The target is the prokaryotic-type class I peptide chain release factors domain-containing protein from Rhabditida, or possibly one domain of it.

Target sequence: MITTKQKLKDYVFLEIRNEDCEQKFISGWGPGGQKVNTAQNAVMLRHLPTGIVLKVHESRLLSKNVEIAFERMKFAVDRHFNGDYCYEEQFKRMEKERETRNKLKRQKHREMKQQLQSEDATDTVLKS

Starting minibinder: SELDIAFAAFNRRIEDARRKWEEDARNGHPDLTADEARAYGDAVVSALKKNRALFKKLYLESQQ

Predicted starting complex, target first:
Amino acid sequence: MITTKQKLKDYVFLEIRNEDCEQKFISGWGPGGQKVNTAQNAVMLRHLPTGIVLKVHESRLLSKNVEIAFERMKFAVDRHFNGDYCYEEQFKRMEKERETRNKLKRQKHREMKQQLQSEDATDTVLKS
Amino acid sequence: SELDIAFAAFNRRIEDARRKWEEDARNGHPDLTADEARAYGDAVVSALKKNRALFKKLYLESQQ
Repeated sequence: MITTKQKLKDYVFLEIRNEDCEQKFISGWGPGGQKVNTAQNAVMLRHLPTGIVLKVHESRLLSKNVEIAFERMKFAVDRHFNGDYCYEEQFKRMEKERETRNKLKRQKHREMKQQLQSEDATDTVLKS
Repeated sequence: SELDIAFAAFNRRIEDARRKWEEDARNGHPDLTADEARAYGDAVVSALKKNRALFKKLYLESQQ
């Protein structure tokens, strides 16, 4: 069985290059100050060609927040240009179609089982 | 073909994406030259054409 991720493995994202972005770090200061505040190194990333701006505060590590910011920018720029045909929307559509097919399959299985049970009850009456 | 009709909206989106990208790039980065903006438009169109080919393949597989 091929998963949705496998079906979309050849999807092409626009490359987010460092030279196309402006980074700002919102960090270093907090109330009371020292080790806790270095762990709150927020990243603001601006993609200059699109004007898209992201702010990431999810890790205490600056390097991790930068990595997250570029990953999210990749998807944001993809959505900006592709709309309904972007990776995330296509992934969501294919997952919903798979779920709908699975629900229909389960419903047909329940209906078949109920029909077989009804037929068994009829056979029991006739044999008795 | 019926496939071409189904992807006509995608084809129009490819054409519109170049204009949108070049417009956004100029608005977001006023220092870009016309050649640089065109290069970004070309990159967007190239990516969209590859993805159109992928979606055409997936559509045909779904009809089997």

Every structure described here, and every gain, loss or lack of change in binding, comes from computation rather than measurement.

## Variant 1: W21F and A47W

With the binder swaps W21F in helix 1 and A47W in helix 2, predicted affinity falls sharply. The smaller ring at 21 keeps target P49 and reaches F81, but loses H47 and T50. Where alanine only grazed target V12, W47 hydrogen-bonds to its backbone and spreads across V12, F13, L14, D78 and F81. Added contact evidently need not mean a better design, and the start remains the running best.

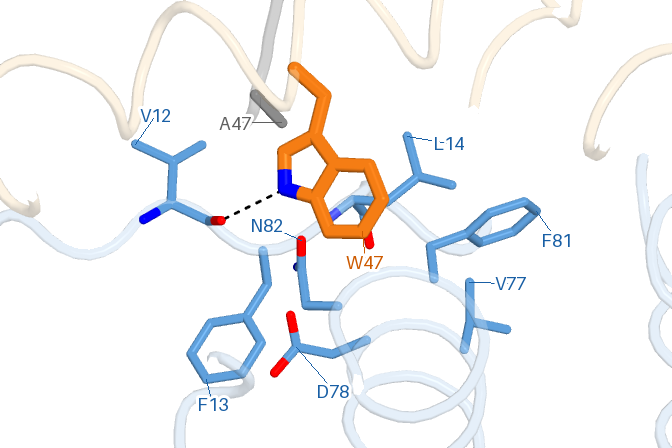
A47W beside target V12, F13, L14 and F81, with the old side chain gray, the new one orange and target residues blue. Here and below, any dashes link polar atoms that lie close in one sampled model; the discussion ignores those that don't recur across predictions.

## Variant 2: L54W

The lone swap L54W, in helix 2, is predicted to impair binding severely. Leucine rests against target Y11, whereas the tryptophan variant cannot be placed reliably on the target. The rigid double ring may be too bulky for this spot.

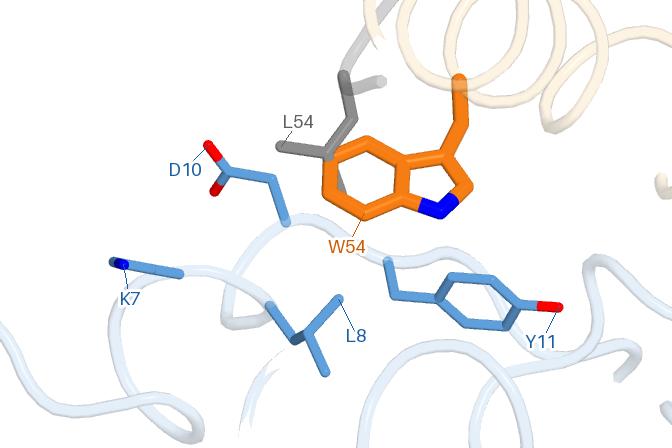
L54W with target K7, L8, D10 and Y11.

## Variant 3: L54M and F55V

Pairing L54M with F55V leaves predicted binding essentially unchanged. M54 keeps target Y11 and adds V12, while V55 keeps target Y11 and Y85 but trades Q90 for N82. Flexible methionine may fit where tryptophan does not, although the binder also sits differently, which complicates the comparison. Neither swap is kept.

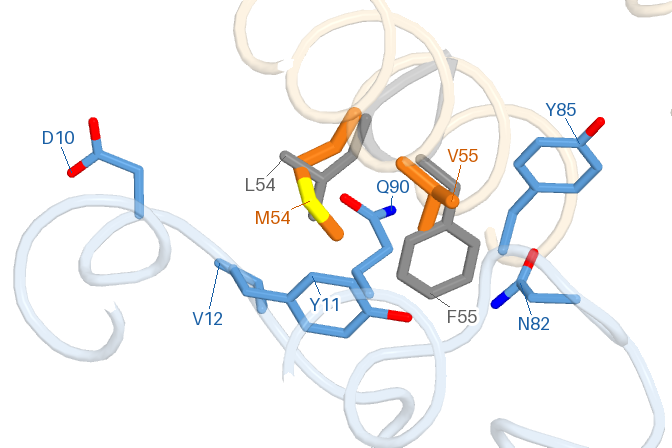
L54M and F55V near target Y11, V12, N82 and Y85, with the old binder overlaid on the new pose.

## Variant 4: K20Y and N51E

After K20Y and N51E, predicted binding is greatly reduced, and no dependable bound arrangement emerges. In the running best, K20 in helix 1 touches target H80, while N51 in helix 2 lies against target Y11 and V12 and hydrogen-bonds to the V12 backbone. Glutamate adds a charge and lacks asparagine's hydrogen-bond donor, a plausible problem here, though K20Y could also contribute.

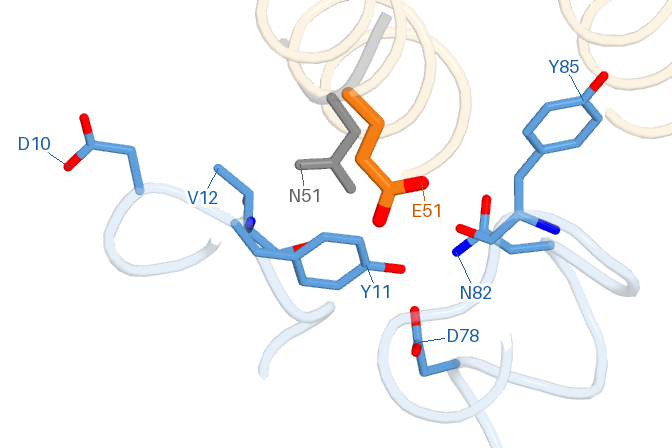
N51E near target D10, Y11 and V12, with the variant superposed on the earlier pose.

## Variant 5: I5E and H29M

Together, I5E and H29M are predicted to improve binding. Position 5, in helix 1, has no stable target contact before or after. In the binder's loop, H29 only brushes target L48, whereas M29 settles against both L48 and P49. A flexible nonpolar chain suits that hydrophobic patch, but the two swaps are not tested separately. Both enter the running best.

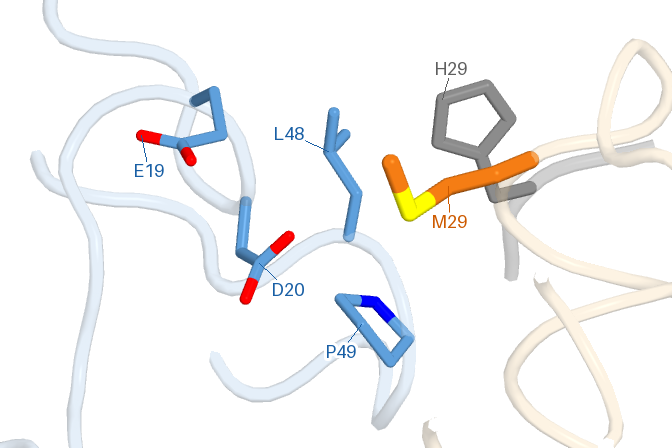
H29M beside target L48 and P49.

## Variant 6: K20D and W21Y

Adding K20D and W21Y in helix 1 makes predicted affinity rise. Binder position 20 gives up its contact with target H80. Y21 retains the tryptophan's current target partners, H47, P49, T50 and F81, and adds L14, while binder Y40 picks up contact with target P49. Tyrosine may fit this largely nonpolar surface better, though the charge reversal at 20 could matter too. Both swaps are carried forward.

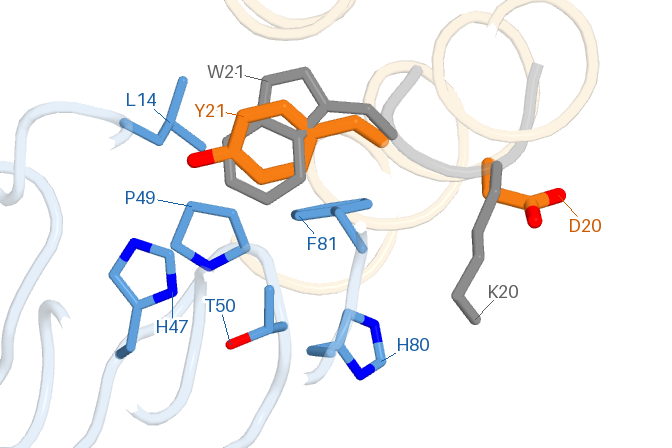
K20D and W21Y with target L14, H47, P49, T50, H80 and F81.

## Variant 7: A47Y and K50I

When helix 2 takes A47Y and K50I, predicted affinity falls steeply. Previously K50 leaned on target V12 and A47 just reached it. Now the binder sits differently, and neither new residue holds a lasting contact. Crowding by tyrosine or loss of the lysine contact might be responsible. The running best stays variant 6.

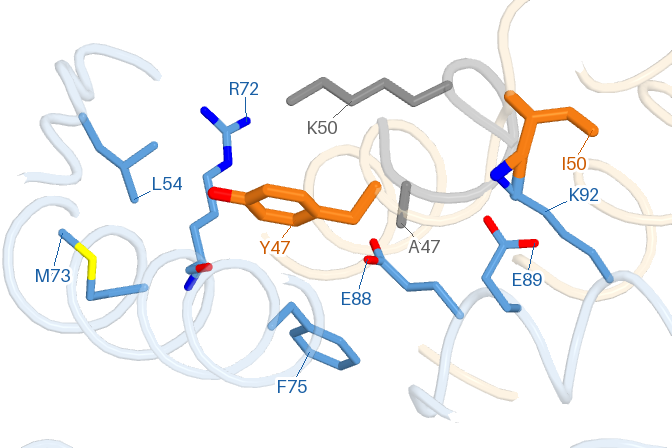
A47Y and K50I with target R72, F75, E88 and E89, the old binder overlaid on the new pose.

## Variant 8: Y40N and F55L

Y40N with F55L, both in helix 2, is predicted to impair binding greatly. Y40 hydrogen-bonds to target R17 and D20 and lies against D20 and P49, but the shorter asparagine only skims R17. L55 keeps target Y85 and Q90 while losing Y11, and binder Y21 loses target H47. Either aromatic ring may provide reach that its replacement lacks. The pair is dropped.

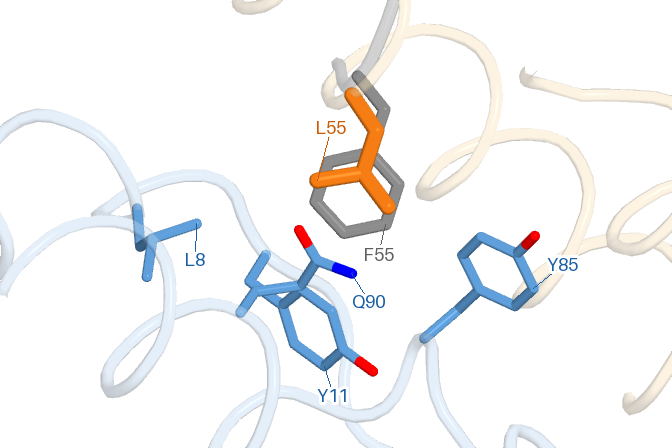
F55L among target L8, Y11, Y85 and Q90.

## Variant 9: G28D and V44E

With G28D at the end of helix 1 and V44E in helix 2, predicted binding is strongly reduced. Position 44 loses target F81, a nonpolar neighbour ill suited to a carboxylate. Where glycine grazed target L48, D28 meets target I26 and M44, forms a salt bridge with K55 and uses its backbone to hydrogen-bond to K24. These contacts belong to a different binding arrangement, so they are no simple addition to the old interface. Neither swap is retained.

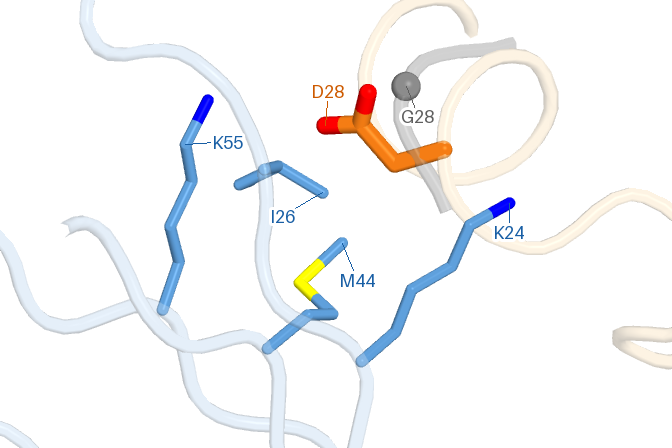
G28D with target K24, I26, M44 and K55, the old binder superposed on the new pose.

## Variant 10: D24F and N51V

Combining D24F and N51V brings a large fall in predicted affinity and leaves the binder's placement uncertain. In the running best, D24 in helix 1 lightly touches target L48, P49 and H80. Valine's side chain cannot reproduce the hydrogen bond from N51 to the target V12 backbone. As in variant 4, this suggests that the asparagine matters, but a second swap again clouds the inference. Both are set aside.

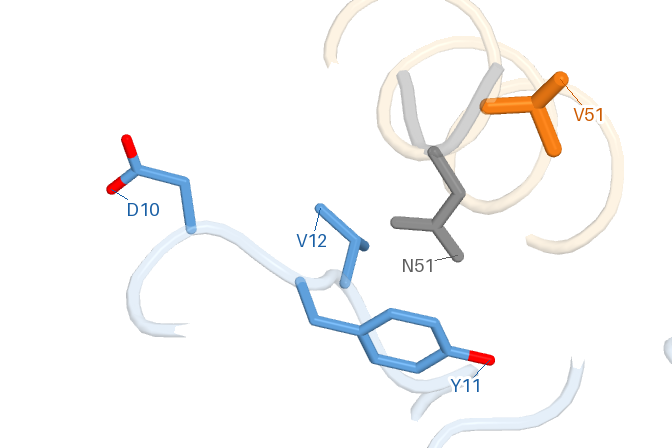
N51V beside target D10, Y11 and V12, with the variant overlaid on the earlier pose.

## Variant 11: V44F and L58Q

The helix 2 swaps V44F and L58Q are predicted to impair binding severely. F44 keeps target F81 and adds L14, while position 58 moves from target K7 to M94. These contacts do not readily explain so large a loss, and variant 6 stands.

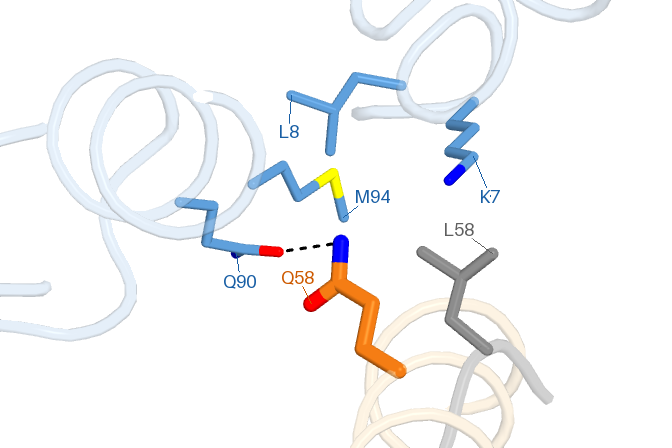
L58Q with target K7, L8, Q90 and M94.

## Variant 12: A9M and A25I

With A9M and A25I in helix 1, predicted binding is reduced. Neither larger residue finds a new partner: position 9 still just grazes target Y85, and position 25 still rests on target P49. Binder Y21 loses target H47, perhaps because added bulk one helical turn away disturbs its seating. Both alanines stay.

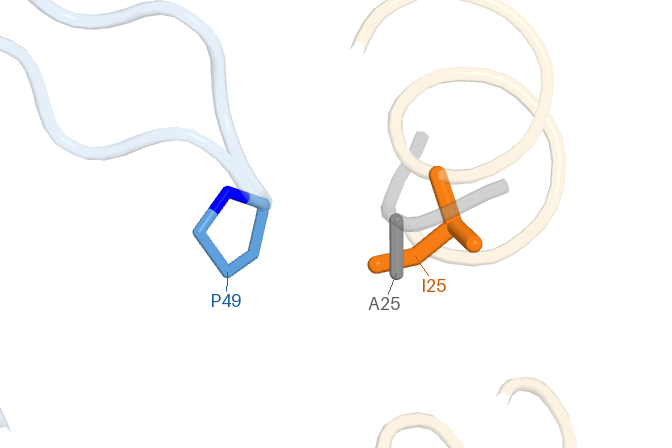
A25I beside target P49.

## Variant 13: G28I and V44W

For G28I plus V44W, predicted affinity falls far below the running best. I28 turns a slight touch on target L48 into contact with L48, P49 and T50, and W44 adds target L14 to F81. Meanwhile binder Y21 loses target H47 and T50. The larger residues may gain their contacts at the expense of an existing fit, and neither is kept.

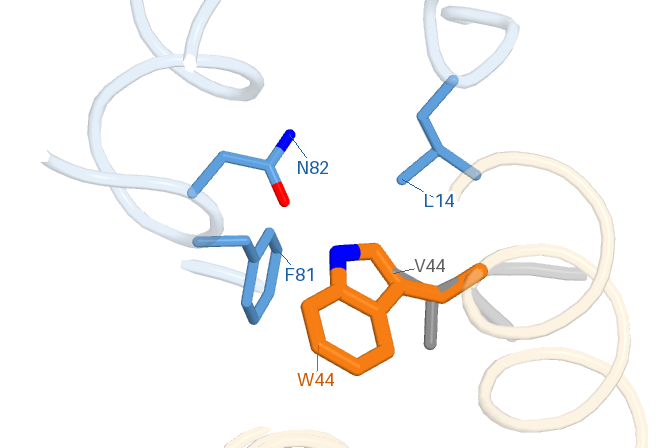
V44W with target L14, F81 and N82.

## Variant 14: A9G and L58I

A9G and L58I leave predicted binding about the same. Position 9 loses its faint contact with target Y85, and position 58 exchanges target K7 for M94. Binder Y21 stops nestling against target H47, P49 and T50 but hydrogen-bonds to the P49 backbone. Binder D31 gains a salt bridge to target R46 and contact with L48. Gains and losses may cancel, and the running best does not change.

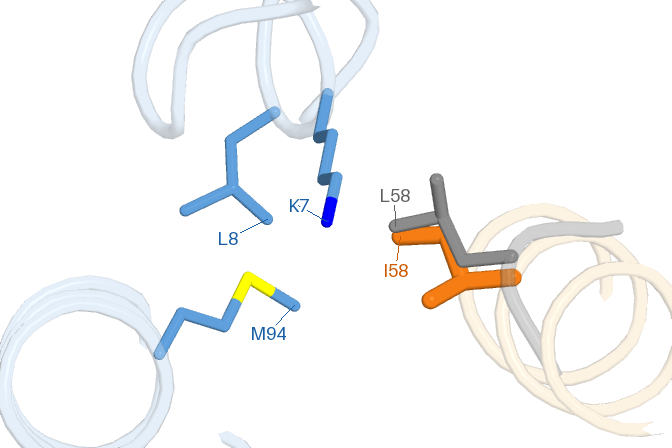
L58I near target K7, L8 and M94.

## Variant 15: R13T and V44I

R13T together with V44I is predicted to impair binding. R13, in helix 1, touches target F81 and N82 and hydrogen-bonds to the F81 backbone. Threonine, probably too short, makes no persistent contact. I44 adds target L14 to F81, as F44 and W44 did in variants that also lost ground. Neither swap goes forward.

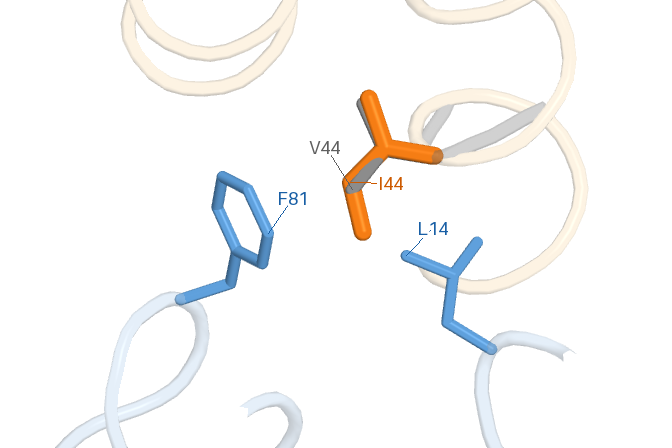
V44I beside target L14 and F81.

## Variant 16: A47L

With A47L alone, predicted affinity falls sharply. Leucine contacts target V12, F13 and L14, where alanine hardly reached V12. Here the cost belongs to a single swap. Taken with the tryptophan and tyrosine variants, it suggests that helix 2 needs a small residue at 47 to lie close to the target. Alanine is retained.

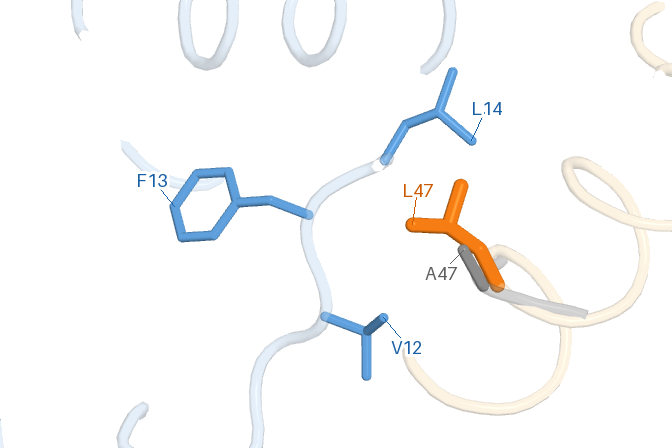
A47L with target V12, F13 and L14.

## Variant 17: R13H

After the single swap R13H, predicted binding is improved. Histidine preserves the hydrogen bond to the target F81 backbone, adds one to N82, and lies against N82 and Y85 instead of F81 and N82. Its compact ring can both donate and accept hydrogen bonds, which may suit these partners. Although binder Y21 loses target T50 and binder V44 loses target F81, this becomes the running best.

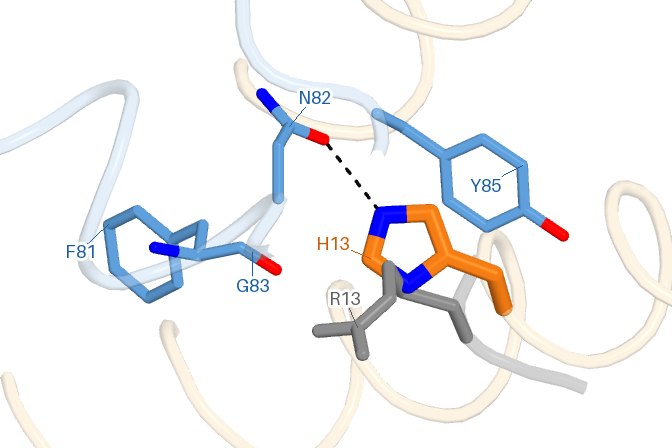
R13H among target F81, N82, G83 and Y85.

## The resulting design

Variant 17 is the best overall. It carries I5E, R13H, K20D, W21Y and H29M, its modelled interface is confident, and its predicted binding is greatly improved over the start.

Final sequence: SELDEAFAAFNRHIEDARRDYEEDARNGMPDLTADEARAYGDAVVSALKKNRALFKKLYLESQQ

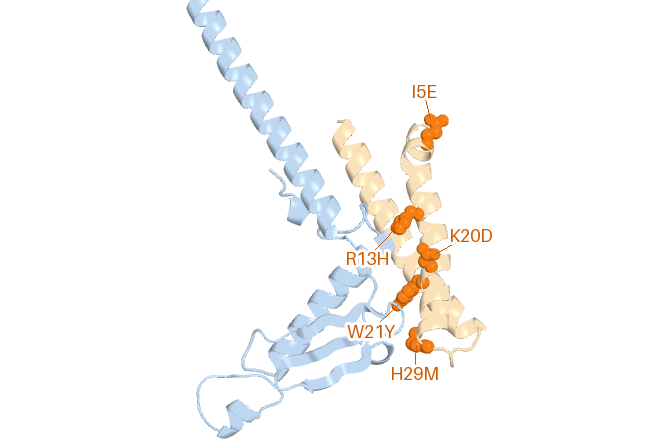
The final complex, with the target pale blue, the binder pale orange and side chains that differ from the start as orange spheres.

## What this target wants

Along helix 1, the predictions favor histidine at 13, hydrogen-bonding to target N82 and the F81 backbone, the only gain traced to a single swap. They also favor a design with tyrosine at 21, against target L14, H47, P49 and F81, and methionine at loop position 29, over target L48 and P49, though each arrives with a companion swap. Binder F10 rests on target Y85, and binder D24 hydrogen-bonds to target H80.

Along helix 2, the favored designs keep tyrosine at 40 to hydrogen-bond with target R17 and D20, and asparagine at 51 for the target V12 backbone. Nonpolar L54 and F55 cover target Y11, flanked by binder K50 on target V12 and binder L58 on target K7. Some nonpolar replacements at 54, 55 and 58 are tolerated without predicted gain.

The clearest things to avoid are bulk at binder position 47 and tryptophan at 54. Paired swaps also argue, less directly, against enlarging or charging V44, shortening 13 to threonine, and removing the hydrogen-bonding groups of Y40 and N51. Overall, the predictions favor well-placed hydrogen bonds and nonpolar contacts around compact residues at 44 and 47, even where a larger side chain would touch more of the target.